The target was a STAS/SEC14 domain-containing protein from the PVC group.

Target sequence: MPFNIEYDTDEDIIVSTFIGEITMTVVKEYLAALLPVLEETRCRKLLSDSRNGELKLSSIDILNFPKIAKASPLTENLKRAVLTKPGMSGYELYESISMTHGQNVKLFKTRAEAIAWLQADH

Starting antibody Fv, with each chain numbered sequentially: VH: EVQLVESGGGLVQPGGSLRLSCAASGYTYDGLNIHWVRQAPGKGLEWIGGIYTFVDQTIFSPKFKGRFTISADTSKNTAYLQMNSLRAEDTAVYYCARFDIGSPEDYWGQGTLVTVSS VL: DIQMTQSPSSLSASVGDRVTITCRASSSSSTGPVHWYQQKPGKAPKLLIYSTSKLGSGVPSRFSGSRSGTDFTLTISSLQPEDFATYYCQQNNLKTGPITFGQGTKVEIK

The predicted pose of the binder on its target:
Amino acid sequence: MPFNIEYDTDEDIIVSTFIGEITMTVVKEYLAALLPVLEETRCRKLLSDSRNGELKLSSIDILNFPKIAKASPLTENLKRAVLTKPGMSGYELYESISMTHGQNVKLFKTRAEAIAWLQADH
Amino acid sequence: EVQLVESGGGLVQPGGSLRLSCAASGYTYDGLNIHWVRQAPGKGLEWIGGIYTFVDQTIFSPKFKGRFTISADTSKNTAYLQMNSLRAEDTAVYYCARFDIGSPEDYWGQGTLVTVSS
Amino acid sequence: DIQMTQSPSSLSASVGDRVTITCRASSSSSTGPVHWYQQKPGKAPKLLIYSTSKLGSGVPSRFSGSRSGTDFTLTISSLQPEDFATYYCQQNNLKTGPITFGQGTKVEIK
């Protein structure tokens, strides 16, 4: 599978790791797999490690993501850190559009910064 | 607030069929995610299965696969448990439940009694 | 069958006693968090502890949860008369999605 989902019991964080191309099909499959993990853990903190993934989403796909998110288990109560590499395209638009629609999403370059932000109150 | 109300319980003969309903209200997104749990008199909780309408999937405890089916009508915010080939050991209170996502709350109905007796 | 083995199956205790209930998961490789439910006669279960150690909404601080390996523990630090109930642990396997309840622990007040 182009993604793996784990729950880190020590940090109380769901860690999603993406490898390879991240298409709209992959996004939909990921959301389907995430739902039972969210129900099982009741965790509100999600780390998406996309450093080995490549967004293959058009700008139109990214602009439509908030509609897809509203139809999915991605609620406004989830705090989502996205871990990227320098130069990866599309993530800044993703962050901006998600925040405009009330989603609590932020980009990070290091795991340590992402976890610190996820563990912060607010 | 999310509220769940079960209905459709009653007395049925062995070998018979019964459909239970779980009417839901107060959802915050378009999906209906309902689990069915039963409890025989004086016994513990037993998960039957669940439905995730966002992805059109059902999951079942291996024990109930084949005799029970779960469906939903999202236009009515209602999940269904279809029970076939009922046996005396299926006598129980049947609950529907929603395990909330990212929140310290779960929602349970008050249960509906199914009695399978000759 | 993957099981949550809950012990004891019943206990009697006096008001003010410390009560401990244990669930053991059958495998450490399937150790998602454990949730604890309280059920009073004639009522639906109520979420008491979620994610192993976090208090549910409105739950008094005398309740706590912890984990050691595959052993999960619910503790009532000072038993109260309203704590007469049956307690269930619940876990699902993150890989397969089945939900499993322990068989229950009935707590009776002397």

All structures are models, and every binding outcome rests on computed interface quality, untested by experiment.

Light-chain H35R, in CDR-L1, was predicted to impair binding. The histidine had hydrogen-bonded to the backbone of target E40 and rested against R42. The variant could not be placed reliably, perhaps because a long, positive side chain fitted badly beside the target's own arginine.

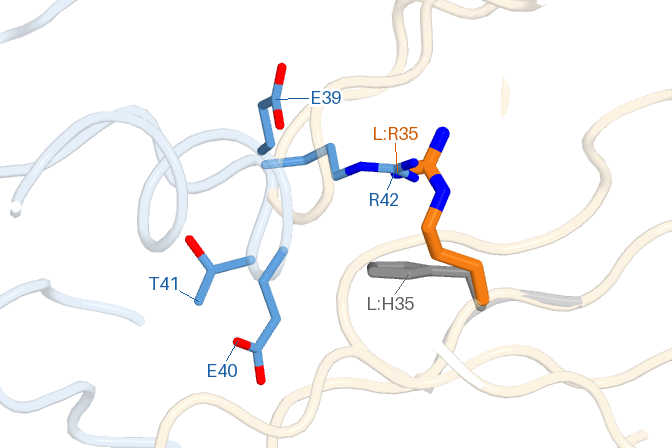
Light-chain H35R laid onto the earlier pose near target E39 to R42, with the old side chain gray, the new one orange and target residues blue. These views use one predicted model apiece and draw its polar contacts as dashes; the text counts only contacts that most of the models share.

Light-chain Y50D, a framework swap, made a far poorer predicted binder. The tyrosine had lain against target R42, and with aspartate no dependable pose emerged. Although the charges were complementary, a short carboxylate probably could not replace the broad ring supporting the arginine.

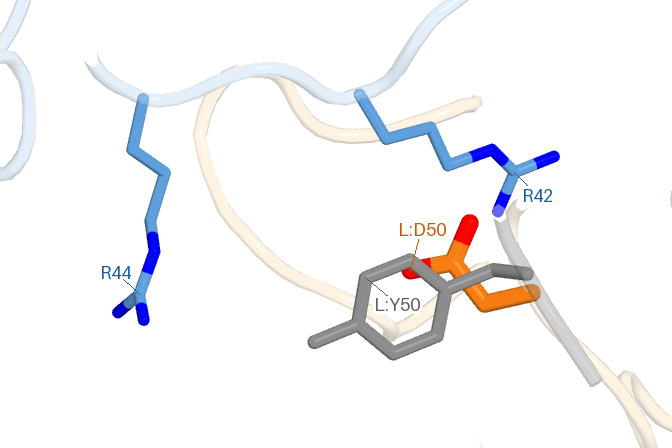
Light-chain Y50D with target R42 and R44.

Heavy-chain Y29F, in CDR-H1, was predicted to improve binding and became the incumbent. Tyrosine had touched only target S72, whereas phenylalanine also reached L35, A71 and P73. Shedding the hydroxyl plausibly let the ring settle into this largely nonpolar patch. Elsewhere, heavy-chain F99 gained contact with target R42, while light-chain P33 and L94 lost their packing on target Y7 and E40, respectively.

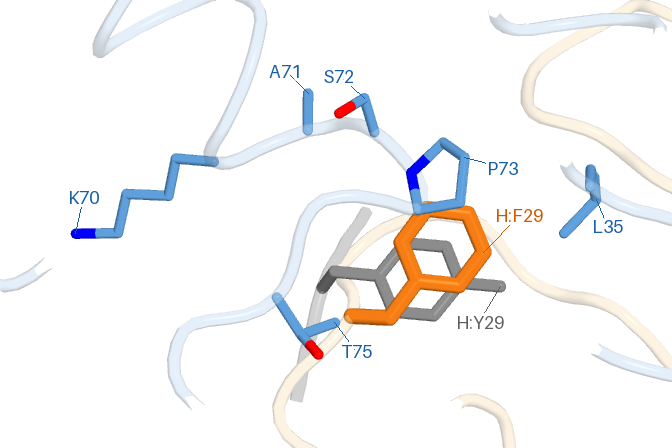
Heavy-chain Y29F with target L35, A71, S72 and P73.

The heavy-chain Y52N variant was predicted to bind more weakly. This CDR-H2 tyrosine had both packed against target L35 and E39 and hydrogen-bonded to E39. The model with asparagine was too uncertain to read, but a small amide likely lacked the reach and surface to do both jobs.

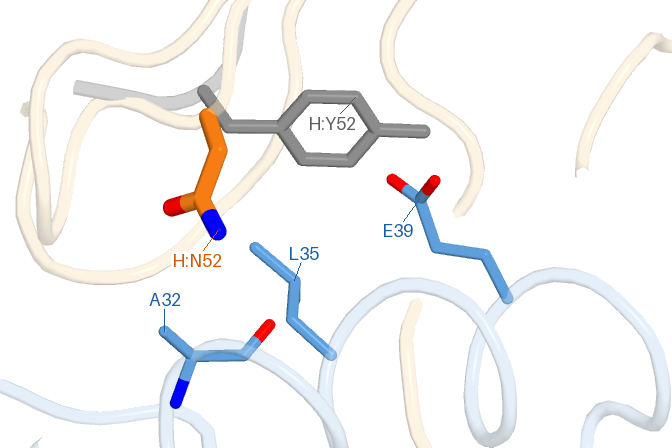
Heavy-chain Y52N with target A32, L35 and E39.

Heavy-chain Q57Y, also in CDR-H2, was predicted to be harmful. Neither side chain held a consistent contact with the target, so direct interactions did not explain the result. Heavy-chain F29 lost target A71 and F99 lost R42, hinting at an indirect disturbance.

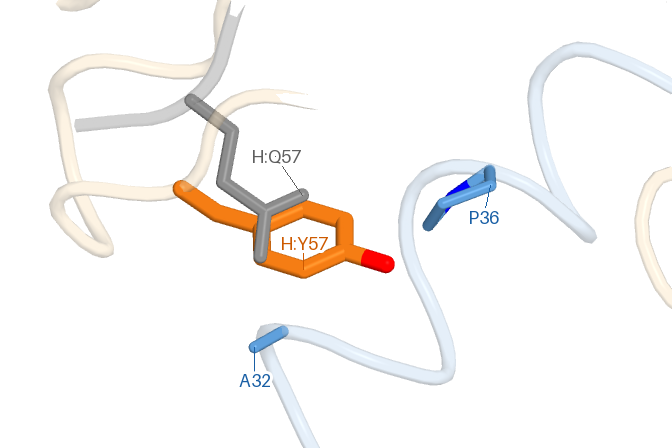
Heavy-chain Q57Y with target A32 and P36.

With heavy-chain F54S, the design was a poorer predicted binder. The CDR-H2 phenylalanine had spanned target L31, A71, S72 and P73. Serine gave no trustworthy pose, presumably because it left that patch uncovered.

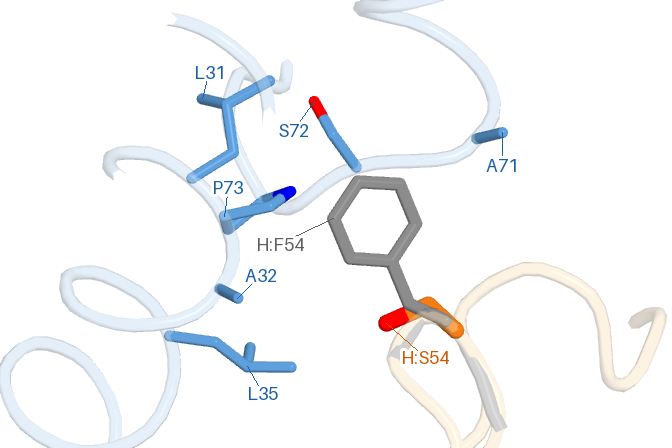
Heavy-chain F54S with target L31, A71, S72 and P73.

Heavy-chain F54T was predicted to bind far more weakly. Its placement was also unresolved, so nothing showed why it fared worse than serine. Both swaps suggested that a small polar residue could not stand in for the ring.

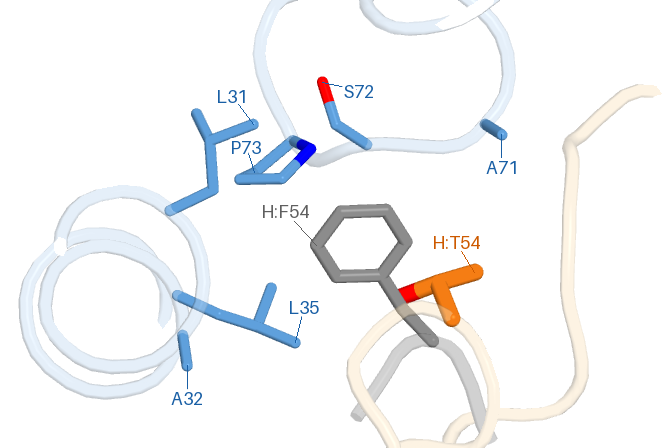
Heavy-chain F54T with target L31, A71, S72 and P73.

Heavy-chain S103G, in CDR-H3, was predicted to be harmless but no help, and the incumbent stayed. Either residue only grazed target R42 and R44. The backbones of heavy-chain G102 and E105 gained hydrogen bonds to R44 and R42, respectively, while heavy-chain F99 and light-chain Y37 let go of R42. These shifts may have cancelled out.

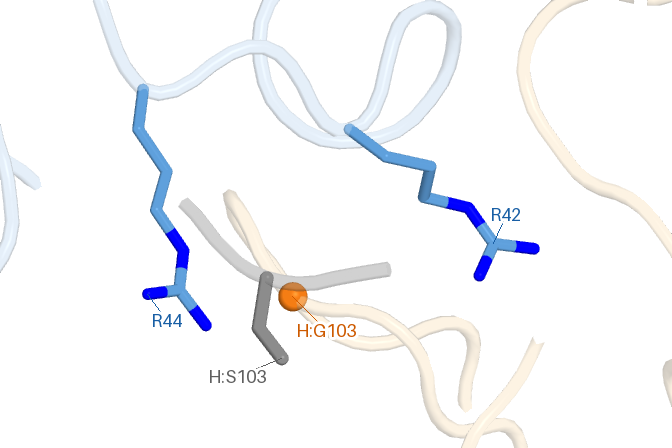
Heavy-chain S103G with target R42 and R44.

Light-chain N92R, in CDR-L3, made a better predicted binder and joined Y29F in the incumbent. Asparagine had simply leaned on target E40. Arginine kept that contact, extended to P36 and formed a salt bridge with E39, so its length and charge seemed well suited to this acidic stretch of helix. On the heavy chain, F54 picked up target I68 and V55 picked up L31 and L35, although F29 lost A71 and S72, and N33 lost a hydrogen bond to E39.

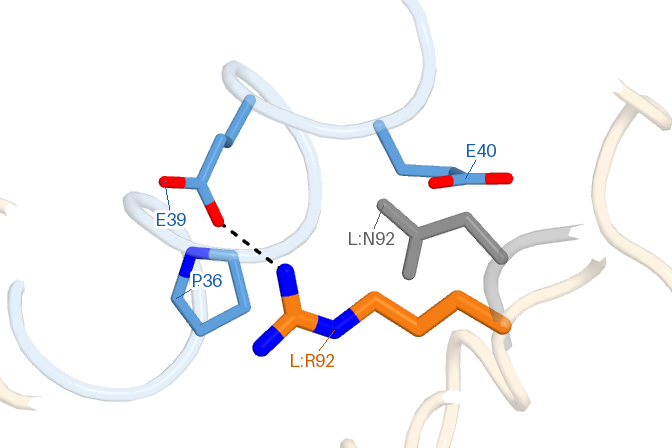
Light-chain N92R with target P36, E39 and E40.

Heavy-chain Y52G/light-chain R92Y was predicted to impair binding. The pair removed the tyrosine's packing and hydrogen bond, along with the arginine's salt bridge, all involving target E39. The antibody took a different pose, with G52 brushing target S58, I60 and D61, and Y92 hydrogen-bonding to S59 and packing against S59, L63 and L93. A weakened hold on E39 may have prompted the move, though neither swap could be blamed alone.

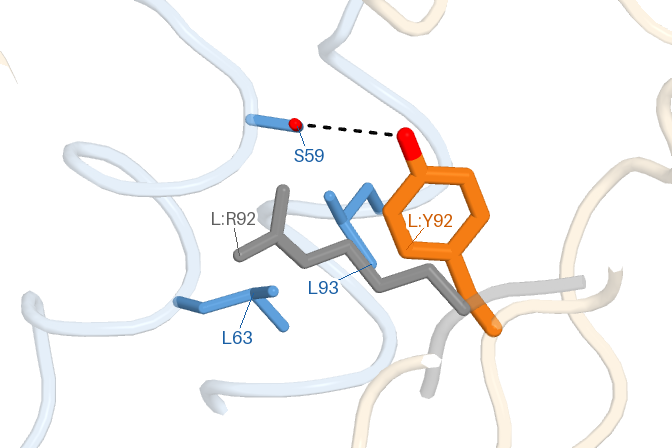
Light-chain R92Y with target S59, L63 and L93, the old binder laid onto the new pose.

Heavy-chain D30S/G31S, in CDR-H1, was predicted to be helpful, and both swaps were carried into the incumbent. D30 had rested on target P73, whereas S30 packed against A71 and hydrogen-bonded to its backbone. Position 31 stayed peripheral, skimming target A71 as glycine and A71 to P73 as serine. Heavy-chain N33 also regained its bond to target E39. A small neutral hydroxyl may have suited this surface better than a carboxylate, but the swaps were never tested separately.

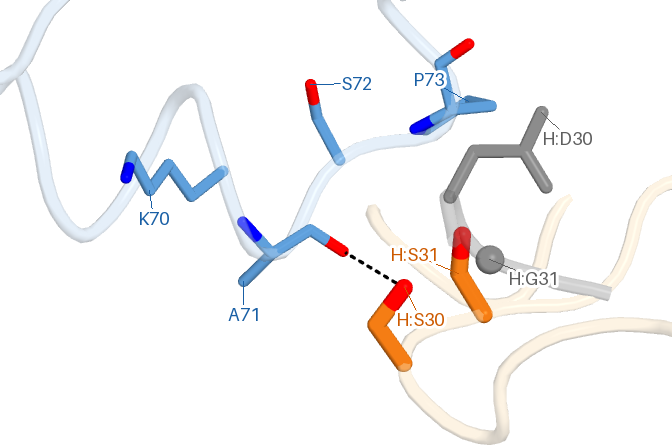
Heavy-chain D30S/G31S with target K70 to P73, the old binder laid onto the new pose.

Heavy-chain D100N/light-chain S51T left predicted binding about the same and was not kept. In CDR-H3, D100 had been at the fringe of target R42, and N100 was similarly marginal near E39 and R42. In CDR-L2, threonine preserved serine's hydrogen bond to the backbone of target T41, as its hydroxyl would allow. Heavy-chain N33 lost its bond to target E39 with little apparent cost.

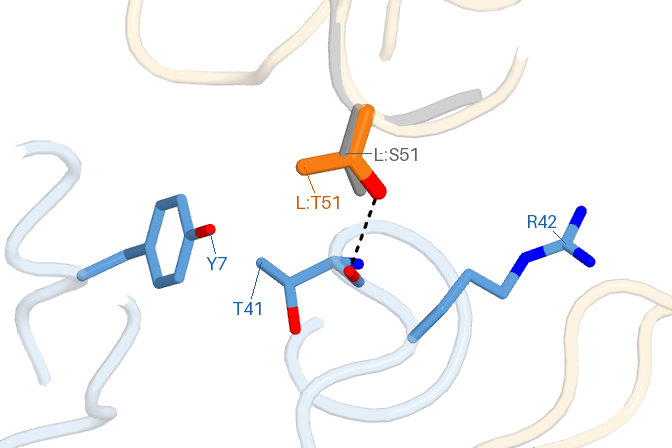
Light-chain S51T with target Y7, T41 and R42.

Heavy-chain S103G/light-chain L94F was predicted to bind more weakly. G103 gained a backbone hydrogen bond to target R42, and F94, in CDR-L3, added target Y7 to the leucine's contacts with V37 and E40. However, heavy-chain N33 and Q57 lost hydrogen bonds to target E39 and the A32 backbone, and light-chain H35 stopped packing on target E40. Since S103G alone had been neutral in an earlier incumbent, the bulkier ring was the likelier cause, though it was not isolated.

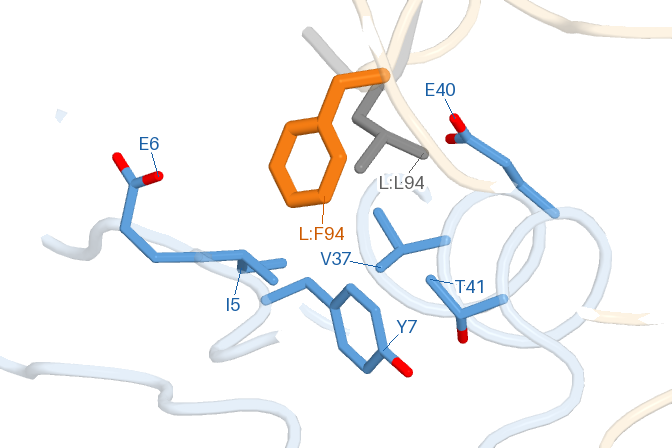
Light-chain L94F with target Y7, V37, E40 and T41.

Light-chain R92E gave a far poorer predicted binder. Arginine had packed against target P36 and E40 and paired with E39. Glutamate produced no credible pose, consistent with repulsion from the target's E39 and E40.

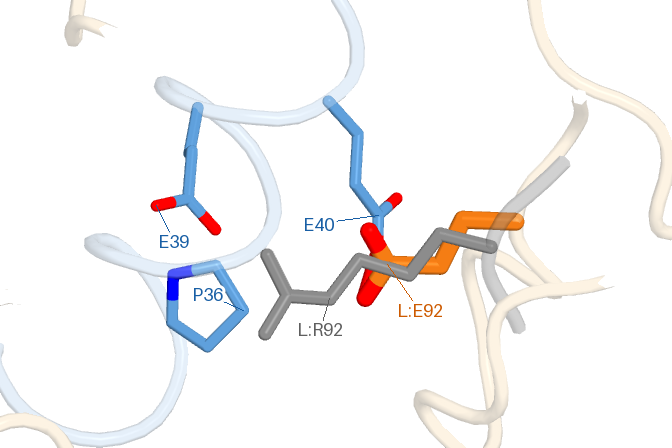
Light-chain R92E with target P36, E39 and E40.

The best design overall carried heavy-chain Y29F/D30S/G31S and light-chain N92R. It was a far better predicted binder than the start, with a confidently modelled interface.

Final sequence: VH: EVQLVESGGGLVQPGGSLRLSCAASGYTFSSLNIHWVRQAPGKGLEWIGGIYTFVDQTIFSPKFKGRFTISADTSKNTAYLQMNSLRAEDTAVYYCARFDIGSPEDYWGQGTLVTVSS VL: DIQMTQSPSSLSASVGDRVTITCRASSSSSTGPVHWYQQKPGKAPKLLIYSTSKLGSGVPSRFSGSRSGTDFTLTISSLQPEDFATYYCQQRNLKTGPITFGQGTKVEIK

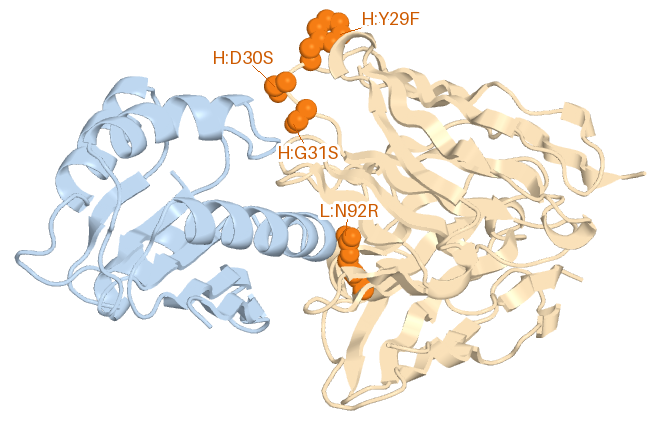
The final complex, with the target pale blue, the binder pale orange and side chains that differ from the start as orange spheres.

The predictions favored a binder centered on the target helix running from L31 to T41. Its acidic E39 and E40 were best met by arginine at light-chain 92, tyrosine at heavy-chain 52 and histidine at light-chain 35, supported by hydrogen bonds from heavy-chain N33 and H35. The target surface around L31, L35, I68 and A71 to P73 suited nonpolar side chains, notably heavy-chain F54 and V55, with the serine pair at 30 and 31 alongside. Phenylalanine was preferred to tyrosine at heavy-chain 29, although it was not among the final model's main contacts. Target R42 was held by the ring of light-chain Y50 and a salt bridge from heavy-chain D106, while light-chain K54 paired with target D12.

The models disfavored shrinking the aromatics at heavy-chain 52 and 54 or light-chain 50, an acid at light-chain 92, and arginine at light-chain 35. Added bulk was also unfavorable at heavy-chain 57, and probably at light-chain 94.